# Designing an antibody Fv against a bacterial diamine N-acetyltransferase

The target, a bacterial diamine N-acetyltransferase: MLLRDEVLVRLAAEEDIPRLAELLALLFAQEADFRPDRKRQESGLRRILEEPKVGRIYCALSGTRIVGMASLLFTVSTAEGGAAGWLEDMIVDPRWRGRGIGERLLQEVIQGARAASCRRLTLLTDGANAAAIRFYSRAGFLPSAMIPLRLPL

The starting Fv, heavy and light variable domains: VH: EVQLVESGGGLVQPGGSLRLSCAASGFTSNDGFTHWVRQAPGKGLEWVASILPAVSDIYYADSVKGRFTISADTSKNTAYLQMNSLRAEDTAVYYCARDDSDPYDDGGGMEVYWGQGTLVTVSS VL: DIQMTQSPSSLSASVGDRVTITCRASQDIFSYLAWYQQKPGKAPKLLIYSANTLQSGVPSRFSGSRSGTDFTLTISSLQPEDFATYYCQQDYSDDDLYTFGQGTKVEIK

Predicted complex (target, then binder):
């Protein structure tokens, strides 16, 4: 992990969509009712890429190969009087783990949120996911007293 | 404790079949690769096949393509190597190996765990 | 396919010697190279991954380096427990997921 030019993090572009959809499939493969729908995932990615106000998609590259991703989505916070960010779709391809790619992606998302003047960055993770909680806590994320409630539409 | 245990080796005639098993326990993640690596007597290590069970991503060495099939049963934490059309040159100790790294890849390191190996002898 | 050419195939050394083993990849693999140690009758043990990152619990006398497609494992002061066979292994290729070098046997002089 000491060869500093080995991993590049950049914003995704439209040509990256097929590979990013493969990474999303890895992320979603744990869902019991997940049915593969490549076109649905690609449509979601394209919506983010086409509208800069919606968010950013970061991809990590080793050489020319995309090996990880993370999405930064924006909302407006009336409490903060400005932008707020949401971290979604954090995934490192299992084949290329053990090289600090996830930490590098997270730092770039945090830097991107600051550059976009986000007043906070929020994520959701399973309360039983000790690995996720440990990972994000080291970067300064704190637990919230708020509980998300979801209505299917 | 992390543990990998191979089984299913033995003596078989050329053209025969065997199925190897690699039972895993104690791993923190189910989304890592499982690998089969073999070593013929007095020879070096040779990668044989790999599987990423979550998306059924499967890779074979050229020497075994079409004869060997790797698979996994995630409910049993077990990977399998079905070996058909066996040849004398397939005689080896077969190891399974599995990555155990942080799924968030925080730079905290990588572990690769190995089983004890199981001997396959292909002989008349 | 990526070929890993390891040299020497064997060497003899005394306790306390500096030992250097080299491995050349047939194409660029960046830093996706590991070094393994194997003793007779045992499974391989990971020493170094990502070309130069020492695995936890491995003594600091072991080190790895890279220059282009040439990789080096160095044992700065050979110890009795270091007599073993050493393998390099690439994990960059999409086709041959892993390729091992042919091994270097380190023997007592």
């Amino acid at each position: 992990m000491l060869l500093r030019d080995e991993v590049l993090v950049r914003l995704a572009a439209e040509e990256d969509i097929p590979r990013l959809a493969e990474l999303l499939a890895l992320l979603f493969a744990q869902e019991a009712d997940f049915r593969p729908d490549r076109k649905r995932q690609e449509s979601g990615l394209r919506r983010i890429l086409e509208e800069p106000k919606v968010g950013r998609i970061y991809c990590a590259l080793s050489g020319t190969r995309i090996v990880g991703m993370a999405s930064l989505l924006f909302t407006v916070s009336t409490a903060e009087g400005g932008a707020a960010g949401w971290l979604e779709d954090m995934i490192v391809d299992p084949r290329w783990r053990g090289r600090g790619i996830g930490e590098r992606l997270l730092q770039e998302v945090i830097q991107g949120a600051r550059a976009a003047s986000c007043r906070r960055l929020t994520l959701l993770t399973d309360g039983a996911n000790a690995a996720a909680i440990r990972f994000y806590s080291r970067a300064g994320f704190l637990p919230s007293a708020m509980i998300p409630l979801r209505l299917p539409l | 404790e992390v543990q990998l245990v191979e089984s299913g080796g033995g003596l078989v005639q050329p053209g025969g079949s065997l199925r190897l098993s690699c039972a895993a326990s104690g791993f923190t993640s189910n989304d890592g690769f499982t690998h089969w690596v073999r070593q013929a007597p007095g020879k070096g290590l040779e990668w044989v096949a790999s599987i990423l069970p979550a998306v059924s991503d499967i890779y074979y060495a050229d020497s075994v393509k079409g004869r060997f099939t790797i698979s996994a049963d995630t409910s049993k934490n077990t990977a399998y190597l079905q070996m058909n059309s066996l040849r004398a040159e397939d005689t080896a100790v077969y190891y399974c190996a599995r990555d155990d790294s942080d799924p968030y890849d925080d730079g905290g390191g990588m572990e690769v765990y190995w089983g004890q190996g199981t001997l396959v002898t292909v002989s008349s | 396919d990526i070929q890993m050419t390891q040299s020497p195939s064997s060497l003899s050394a005394s306790v306390g010697d500096r030992v250097t083993i080299t491995c050349r990849a047939s194409q660029d693999i960046f830093s996706y190279l590991a070094w393994y140690q194997q003793k007779p009758g045992k499974a391989p043990k990971l020493l170094i991954y990502s070309a130069n990152t020492l695995q936890s619990g491995v003594p600091s006398r072991f080190s790895g380096s890279r220059s282009g497609t040439d990789f080096t494992l160095t044992i700065s002061s050979l110890q009795p427990e270091d007599f073993a066979t050493y393998y390099c292994q690439q994990d960059y290729s999409d086709d041959d997921l892993y390729t091992f070098g042919q091994g270097t046997k380190v023997e007592i002089k």

The site centres on a target loop running from Pro94 to Gly100, which carries Arg95, Arg97 and Arg99 and leads into a helix at Ile101. Heavy CDR-H3 lies against this loop and the nearby helix bearing target Phe135 and Arg138. The light chain meets the loop too, along with target Glu6, Ser62 and Arg65.

All structures and outcomes here come from computation, with no experiment to confirm them. Numbering is sequential along each chain, so it differs from standard antibody schemes. Each mutant is built on, and compared with, the parent sequence: the best design so far.

## 1. Light Ser50Pro

Light Ser50, in CDR-L2, only grazes target Arg99. For this binder, Ser50Pro is predicted to hinder binding severely.

No reliable complex emerges. Proline restricts the backbone and removes an amide hydrogen, so it may distort a loop even where direct contact is slight.

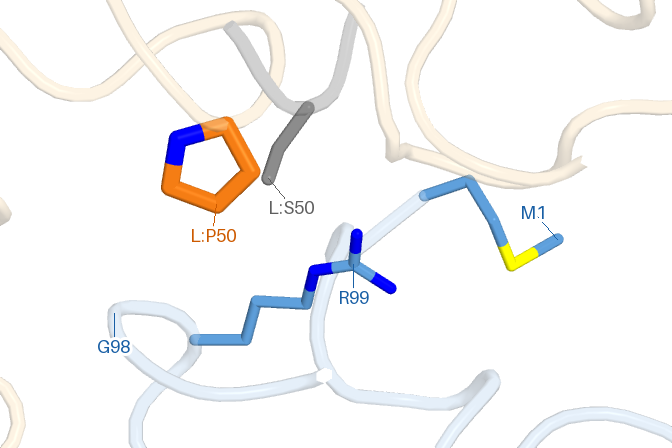
Light Ser50Pro near target Gly98 and Arg99, with the old side chain gray, the new one orange and target residues blue. The close-ups each come from a single predicted structure, whose polar contacts are dashed; the text goes by what most predictions agree on, which may be fewer bonds.

## 2. Heavy Phe33Tyr

Heavy Phe33, in CDR-H1, rests against target Arg95. If Phe33Tyr is applied, binding is expected to go up, and the mutant becomes the parent sequence.

Tyrosine rests against the same arginine, so the contacts do not explain the gain. Its hydroxyl may simply suit these polar surroundings while the ring preserves the packing.

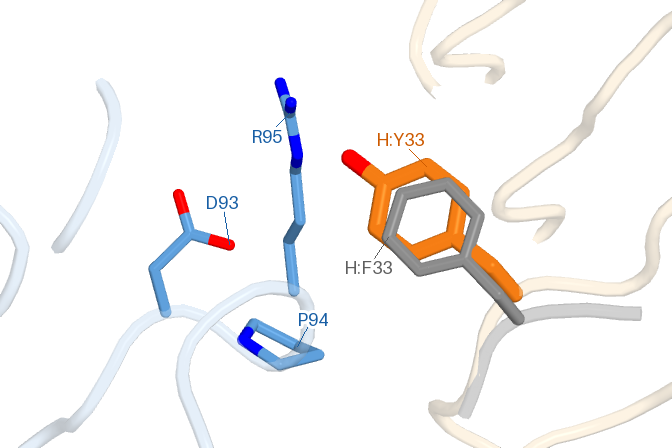
Heavy Phe33Tyr beside target Asp93, Pro94 and Arg95.

## 3. Heavy Leu52Met + light Tyr32Pro

Heavy Leu52, in CDR-H2, brushes target Leu26 and Pro94. Light Tyr32, in CDR-L1, hydrogen-bonds to target Ser62 and lies against it, Trp96 and Arg99. The predicted classification is strongly affinity-reducing.

The mutant has no dependable placement on the target. Trading a well-engaged ring and hydroxyl for proline is the likelier cause, though the edits are not tested apart.

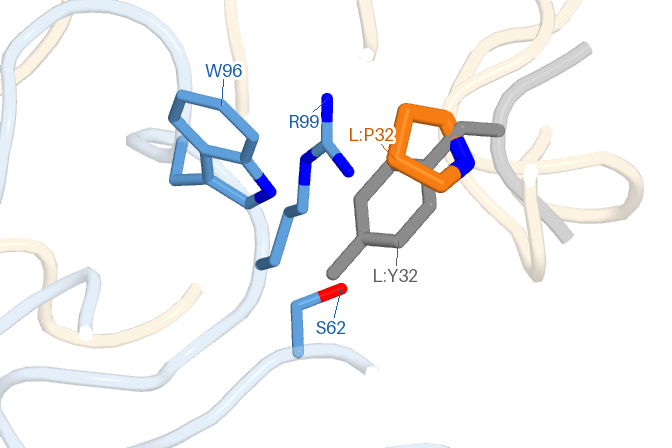
Light Tyr32Pro with target Ser62, Trp96 and Arg99.

## 4. Heavy Pro103Tyr + light Asp94Gln

The backbone of heavy Pro103, in CDR-H3, hydrogen-bonds to target Arg97. Light Asp94, in CDR-L3, forms salt bridges with target Arg65 and Arg95. On this target, the pair is a probable impairment, and a large one.

The modelled binding mode becomes uncertain. Glutamine gives up a charge that complements the arginines, while tyrosine adds bulk and frees a constrained backbone. Either could be responsible.

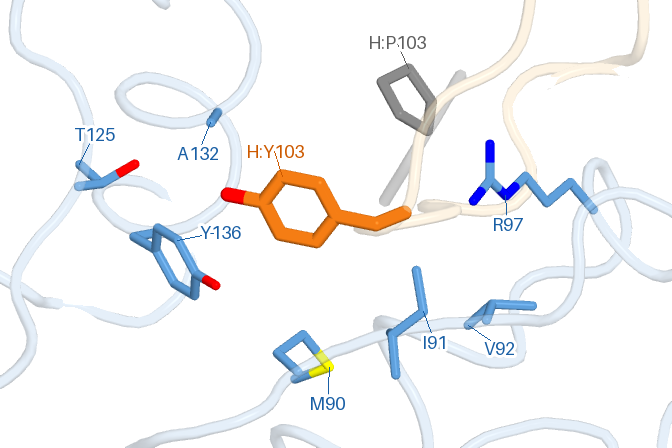
Heavy Pro103Tyr near target Met90, Val92, Arg97 and Tyr136.

## 5. Heavy Met110Arg

Heavy Met110, in CDR-H3, lightly touches target Arg97, Gly98 and Arg99. Met110Arg yields a binder predicted to grip the target less firmly than the parent sequence.

The new arginine sits close to target Arg99, and light Asp91 loses a backbone hydrogen bond to target Arg95. Repulsion between like charges is a plausible cause.

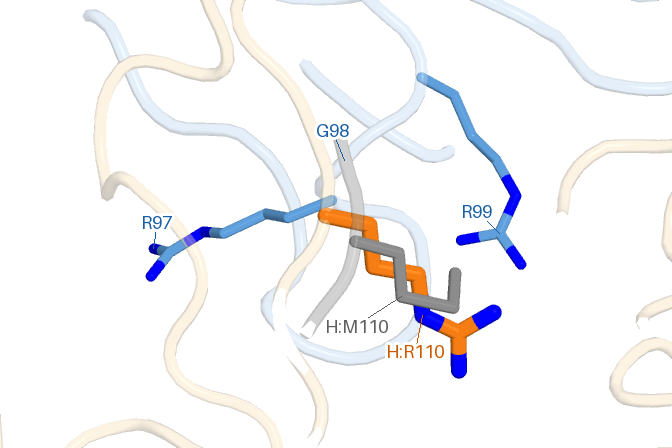
Heavy Met110Arg beside target Arg97, Gly98 and Arg99.

## 6. Heavy Asp105Ser + heavy Gly109Asn

Both positions lie in CDR-H3. Heavy Asp105 nestles against target Val92 and the central loop, hydrogen-bonding to the backbone from Gly98 to Ile101, while its own backbone bonds to Gly102 and Glu103. Heavy Gly109 just reaches target Gly98. For this binder, the pair greatly hinders predicted binding.

No convincing complex forms. Backbone amides at the start of a helix welcome a negative charge, which serine lacks. Asparagine may also crowd the space that glycine leaves open.

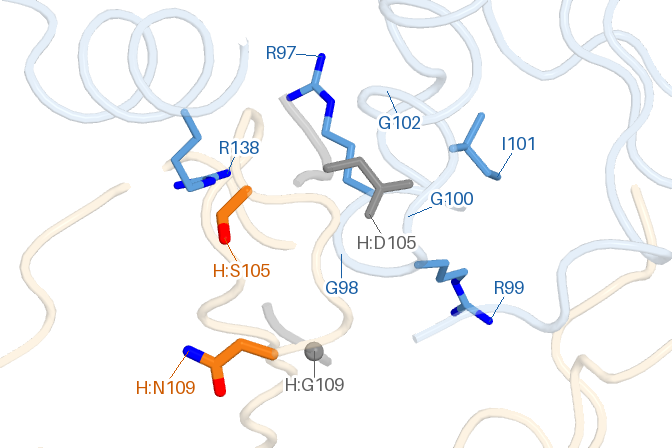
Heavy Asp105Ser + heavy Gly109Asn along target Arg97 to Gly102.

## 7. Heavy Asp105Tyr

Heavy Asp105, held by the target backbone around Gly98 to Ile101, now changes alone. If Asp105Tyr is applied, binding is expected to go down sharply.

The model cannot place this mutant with confidence. Tyrosine is bulky and serine small, but both are neutral, which suggests that this niche needs a compact carboxylate.

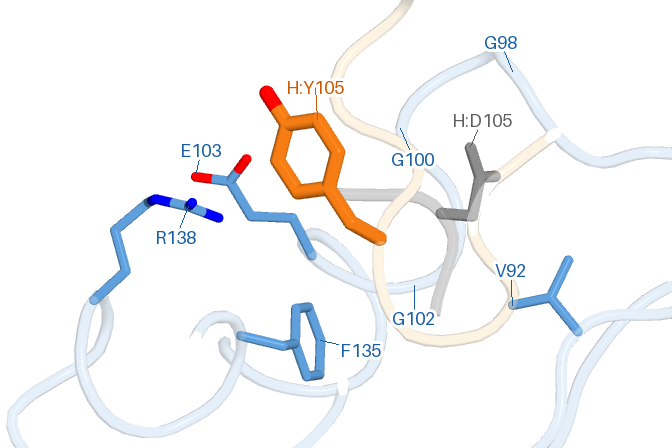
Heavy Asp105Tyr, laid onto the parent sequence's pose, near target Val92, Gly98, Gly100 and Glu103.

## 8. Heavy Met110Leu + light Phe30Gly

Heavy Met110 skims target Arg97 to Arg99, and light Phe30, in CDR-L1, leans on target Gly63. This mutant is classed as affinity-reducing in the prediction.

Leucine still skims target Arg97 and Gly98, glycine only grazes target Asp5, and light Tyr32 gains a hydrogen bond to target Trp96. Glycine may cost packing and loop rigidity, but leucine cannot be cleared of blame.

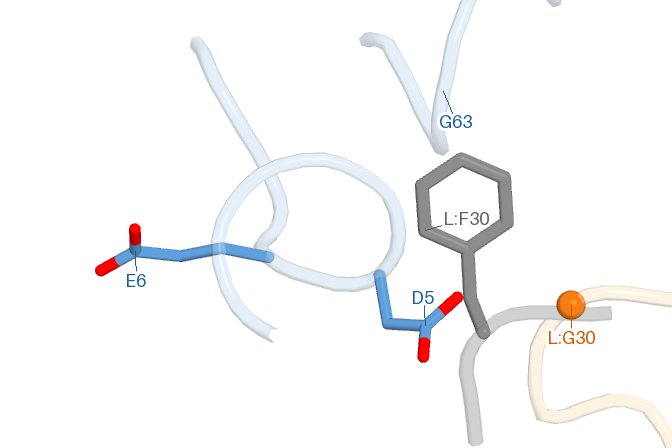
Light Phe30Gly near target Asp5, Glu6 and Gly63.

## 9. Light Ser31Asp

Light Ser31, in CDR-L1, hydrogen-bonds to target Glu6 through side chain and backbone. On this target, Ser31Asp is a probable wash, and the parent sequence stands.

Aspartate packs against target Arg4 and Asp5, hydrogen-bonds to Asp5 and forms a salt bridge with Arg99. However, it sits near the like charge of Asp5, the Glu6 bonds vanish, and light Asp91 loses its own bridge to Arg99. The gains and losses appear to cancel.

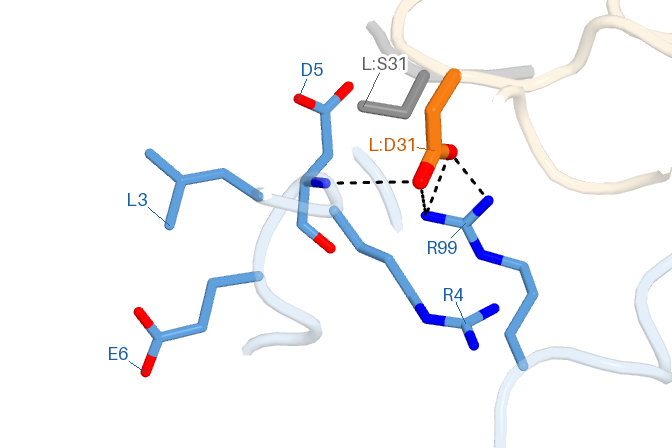
Light Ser31Asp among target Arg4, Asp5, Glu6 and Arg99.

## 10. Heavy Asp31Tyr + heavy Pro103Ser

Heavy Asp31, in CDR-H1, hydrogen-bonds to target Gln30 and pairs with Arg97, which also bonds to the backbone of heavy Pro103. The resulting binder is predicted to grip far less firmly than the parent sequence.

Its position on the target is unresolved. Losing the salt bridge may matter, as may loosening CDR-H3. Both mutants that replace heavy Pro103 fare badly, but each carries another edit.

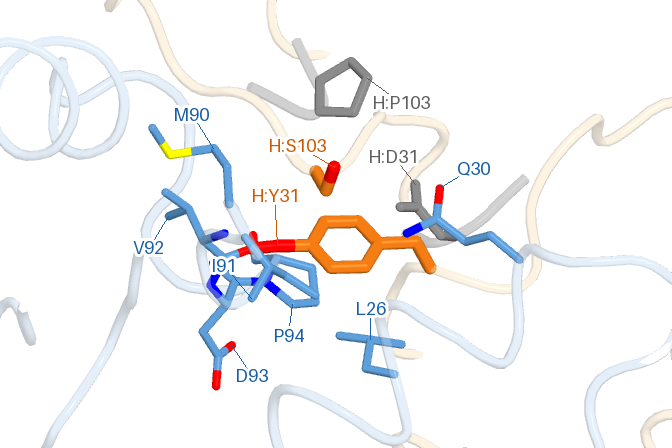
Heavy Asp31Tyr + heavy Pro103Ser near target Leu26, Gln30, Val92 and Pro94.

## 11. Heavy Asp102Tyr + light Tyr92Met

Heavy Asp102, in CDR-H3, forms a salt bridge with target Arg134. Light Tyr92, in CDR-L3, lies against target Arg65 and Trp96, and its backbone bonds to Arg65 and Arg95. For this binder, the pair is computed to hinder binding severely.

No trustworthy structure results. The lost charge, the lost aromatic packing or both could account for this.

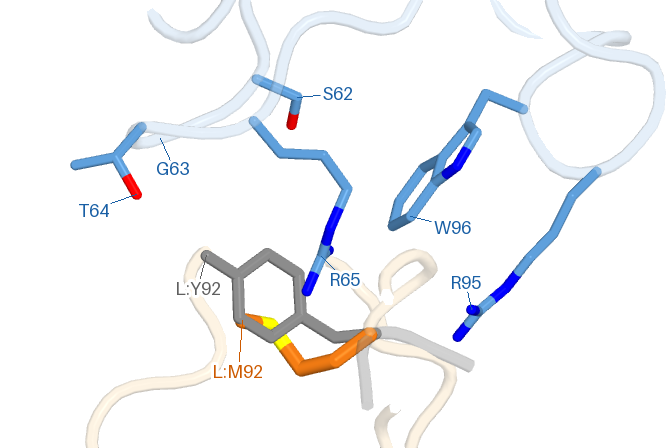
Light Tyr92Met, laid onto the parent sequence's pose, near target Arg65, Arg95 and Trp96.

## 12. Light Asp91Glu + light Leu97Tyr

In CDR-L3, light Asp91 pairs with target Arg99 and bonds through its backbone to Arg95, against which light Leu97 packs. If these edits are applied, predicted binding goes up, and both join the parent sequence.

Glutamate keeps the salt bridge and tyrosine keeps the packing. Heavy Tyr59 gains a hydrogen bond to target Arg95 and heavy Tyr104 reaches target Met90, although light residues 91 and 92 and heavy Pro103 lose backbone bonds. A longer acid and another ring beside Arg95 may seat the interface better, but their shares are unknown.

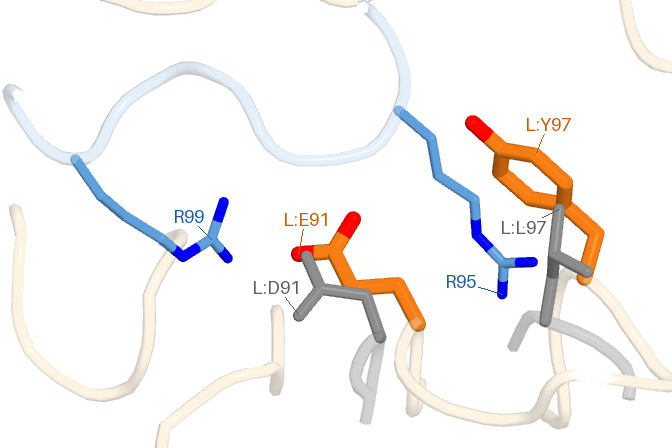
Light Asp91Glu + light Leu97Tyr with target Arg95 and Arg99.

## 13. Heavy Ala54Ile + light Phe30Leu

Heavy Ala54, in CDR-H2, scarcely reaches target Ala29, while light Phe30 leans on target Gly63. The predicted classification is affinity-enhancing, so both edits are carried forward.

Isoleucine now packs against target Ala29, whereas leucine only brushes target Glu6, Ser62 and Gly63. Added nonpolar contact with the Ala29 helix is a plausible reason, though neither edit is isolated.

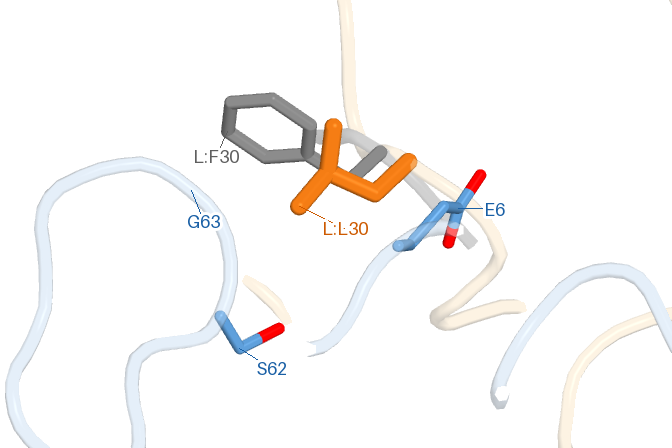
Light Phe30Leu near target Glu6, Ser62 and Gly63.

## 14. Heavy Ser29Asn + heavy Met110Arg

Heavy Ser29, in CDR-H1, has no lasting target contact, and heavy Met110 now packs against target Arg97. On this target, the pair is a probable impairment, leaving the parent sequence unchanged.

Asparagine makes no lasting contact either. Arginine lies against target Gly98 and again approaches Arg99, while heavy Asp31 and Tyr59 lose packing on target Pro94 and Arg95, respectively. As in mutant 5, charge repulsion is the likely explanation.

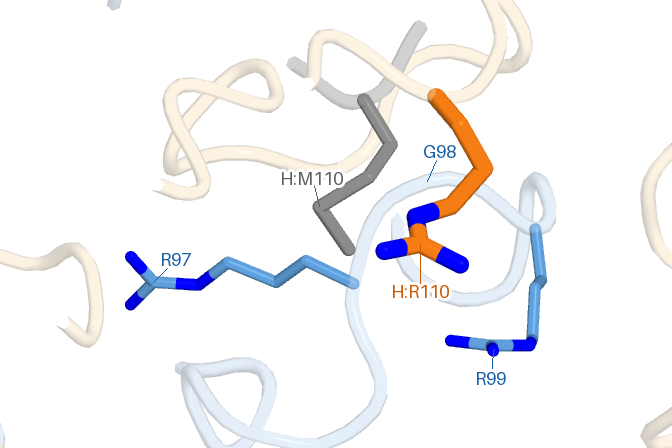
Heavy Met110Arg with target Arg97, Gly98 and Arg99.

## The final design

The best design overall is mutant 13: VH: EVQLVESGGGLVQPGGSLRLSCAASGFTSNDGYTHWVRQAPGKGLEWVASILPIVSDIYYADSVKGRFTISADTSKNTAYLQMNSLRAEDTAVYYCARDDSDPYDDGGGMEVYWGQGTLVTVSS VL: DIQMTQSPSSLSASVGDRVTITCRASQDILSYLAWYQQKPGKAPKLLIYSANTLQSGVPSRFSGSRSGTDFTLTISSLQPEDFATYYCQQEYSDDDYYTFGQGTKVEIK

It carries heavy Phe33Tyr + heavy Ala54Ile + light Phe30Leu + light Asp91Glu + light Leu97Tyr. Its interface is modelled with confidence, and its predicted binding is far better than that of the starting Fv.

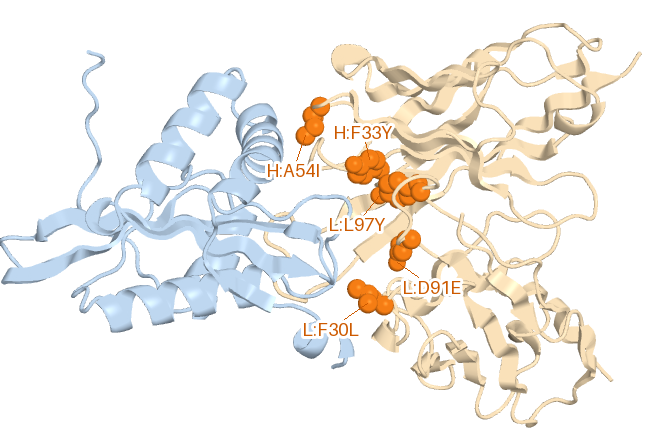
The whole final complex, with the target pale blue, the binder pale orange and side chains that differ from the start as orange spheres.

## What this target wants

The predictions favor a compact acid at heavy 105, held by the target backbone from Gly98 to Ile101. They also favor acids facing the target's arginines: heavy Asp31 for Arg97, heavy Asp106 for Arg138, light Glu91 for Arg99 and light Asp94 for Arg65.

Tyrosines supply much of the modelled packing. Heavy Tyr33, heavy Tyr59 and light Tyr97 gather around target Arg95, light Tyr32 meets target Trp96, and heavy Tyr104, never varied here, lies against target Met90 and Phe135. A larger nonpolar side chain at heavy 54 appears to suit target Ala29.

The predictions disfavor a positive charge at heavy 110, proline at light 50 and tyrosine at heavy 105. Paired edits suggest, less certainly, keeping heavy Pro103, heavy Asp102 and light Tyr92, and avoiding proline at light 32 and glycine at light 30. An added acid at light 31 brings no predicted benefit, perhaps because target Arg99 merely changes partners.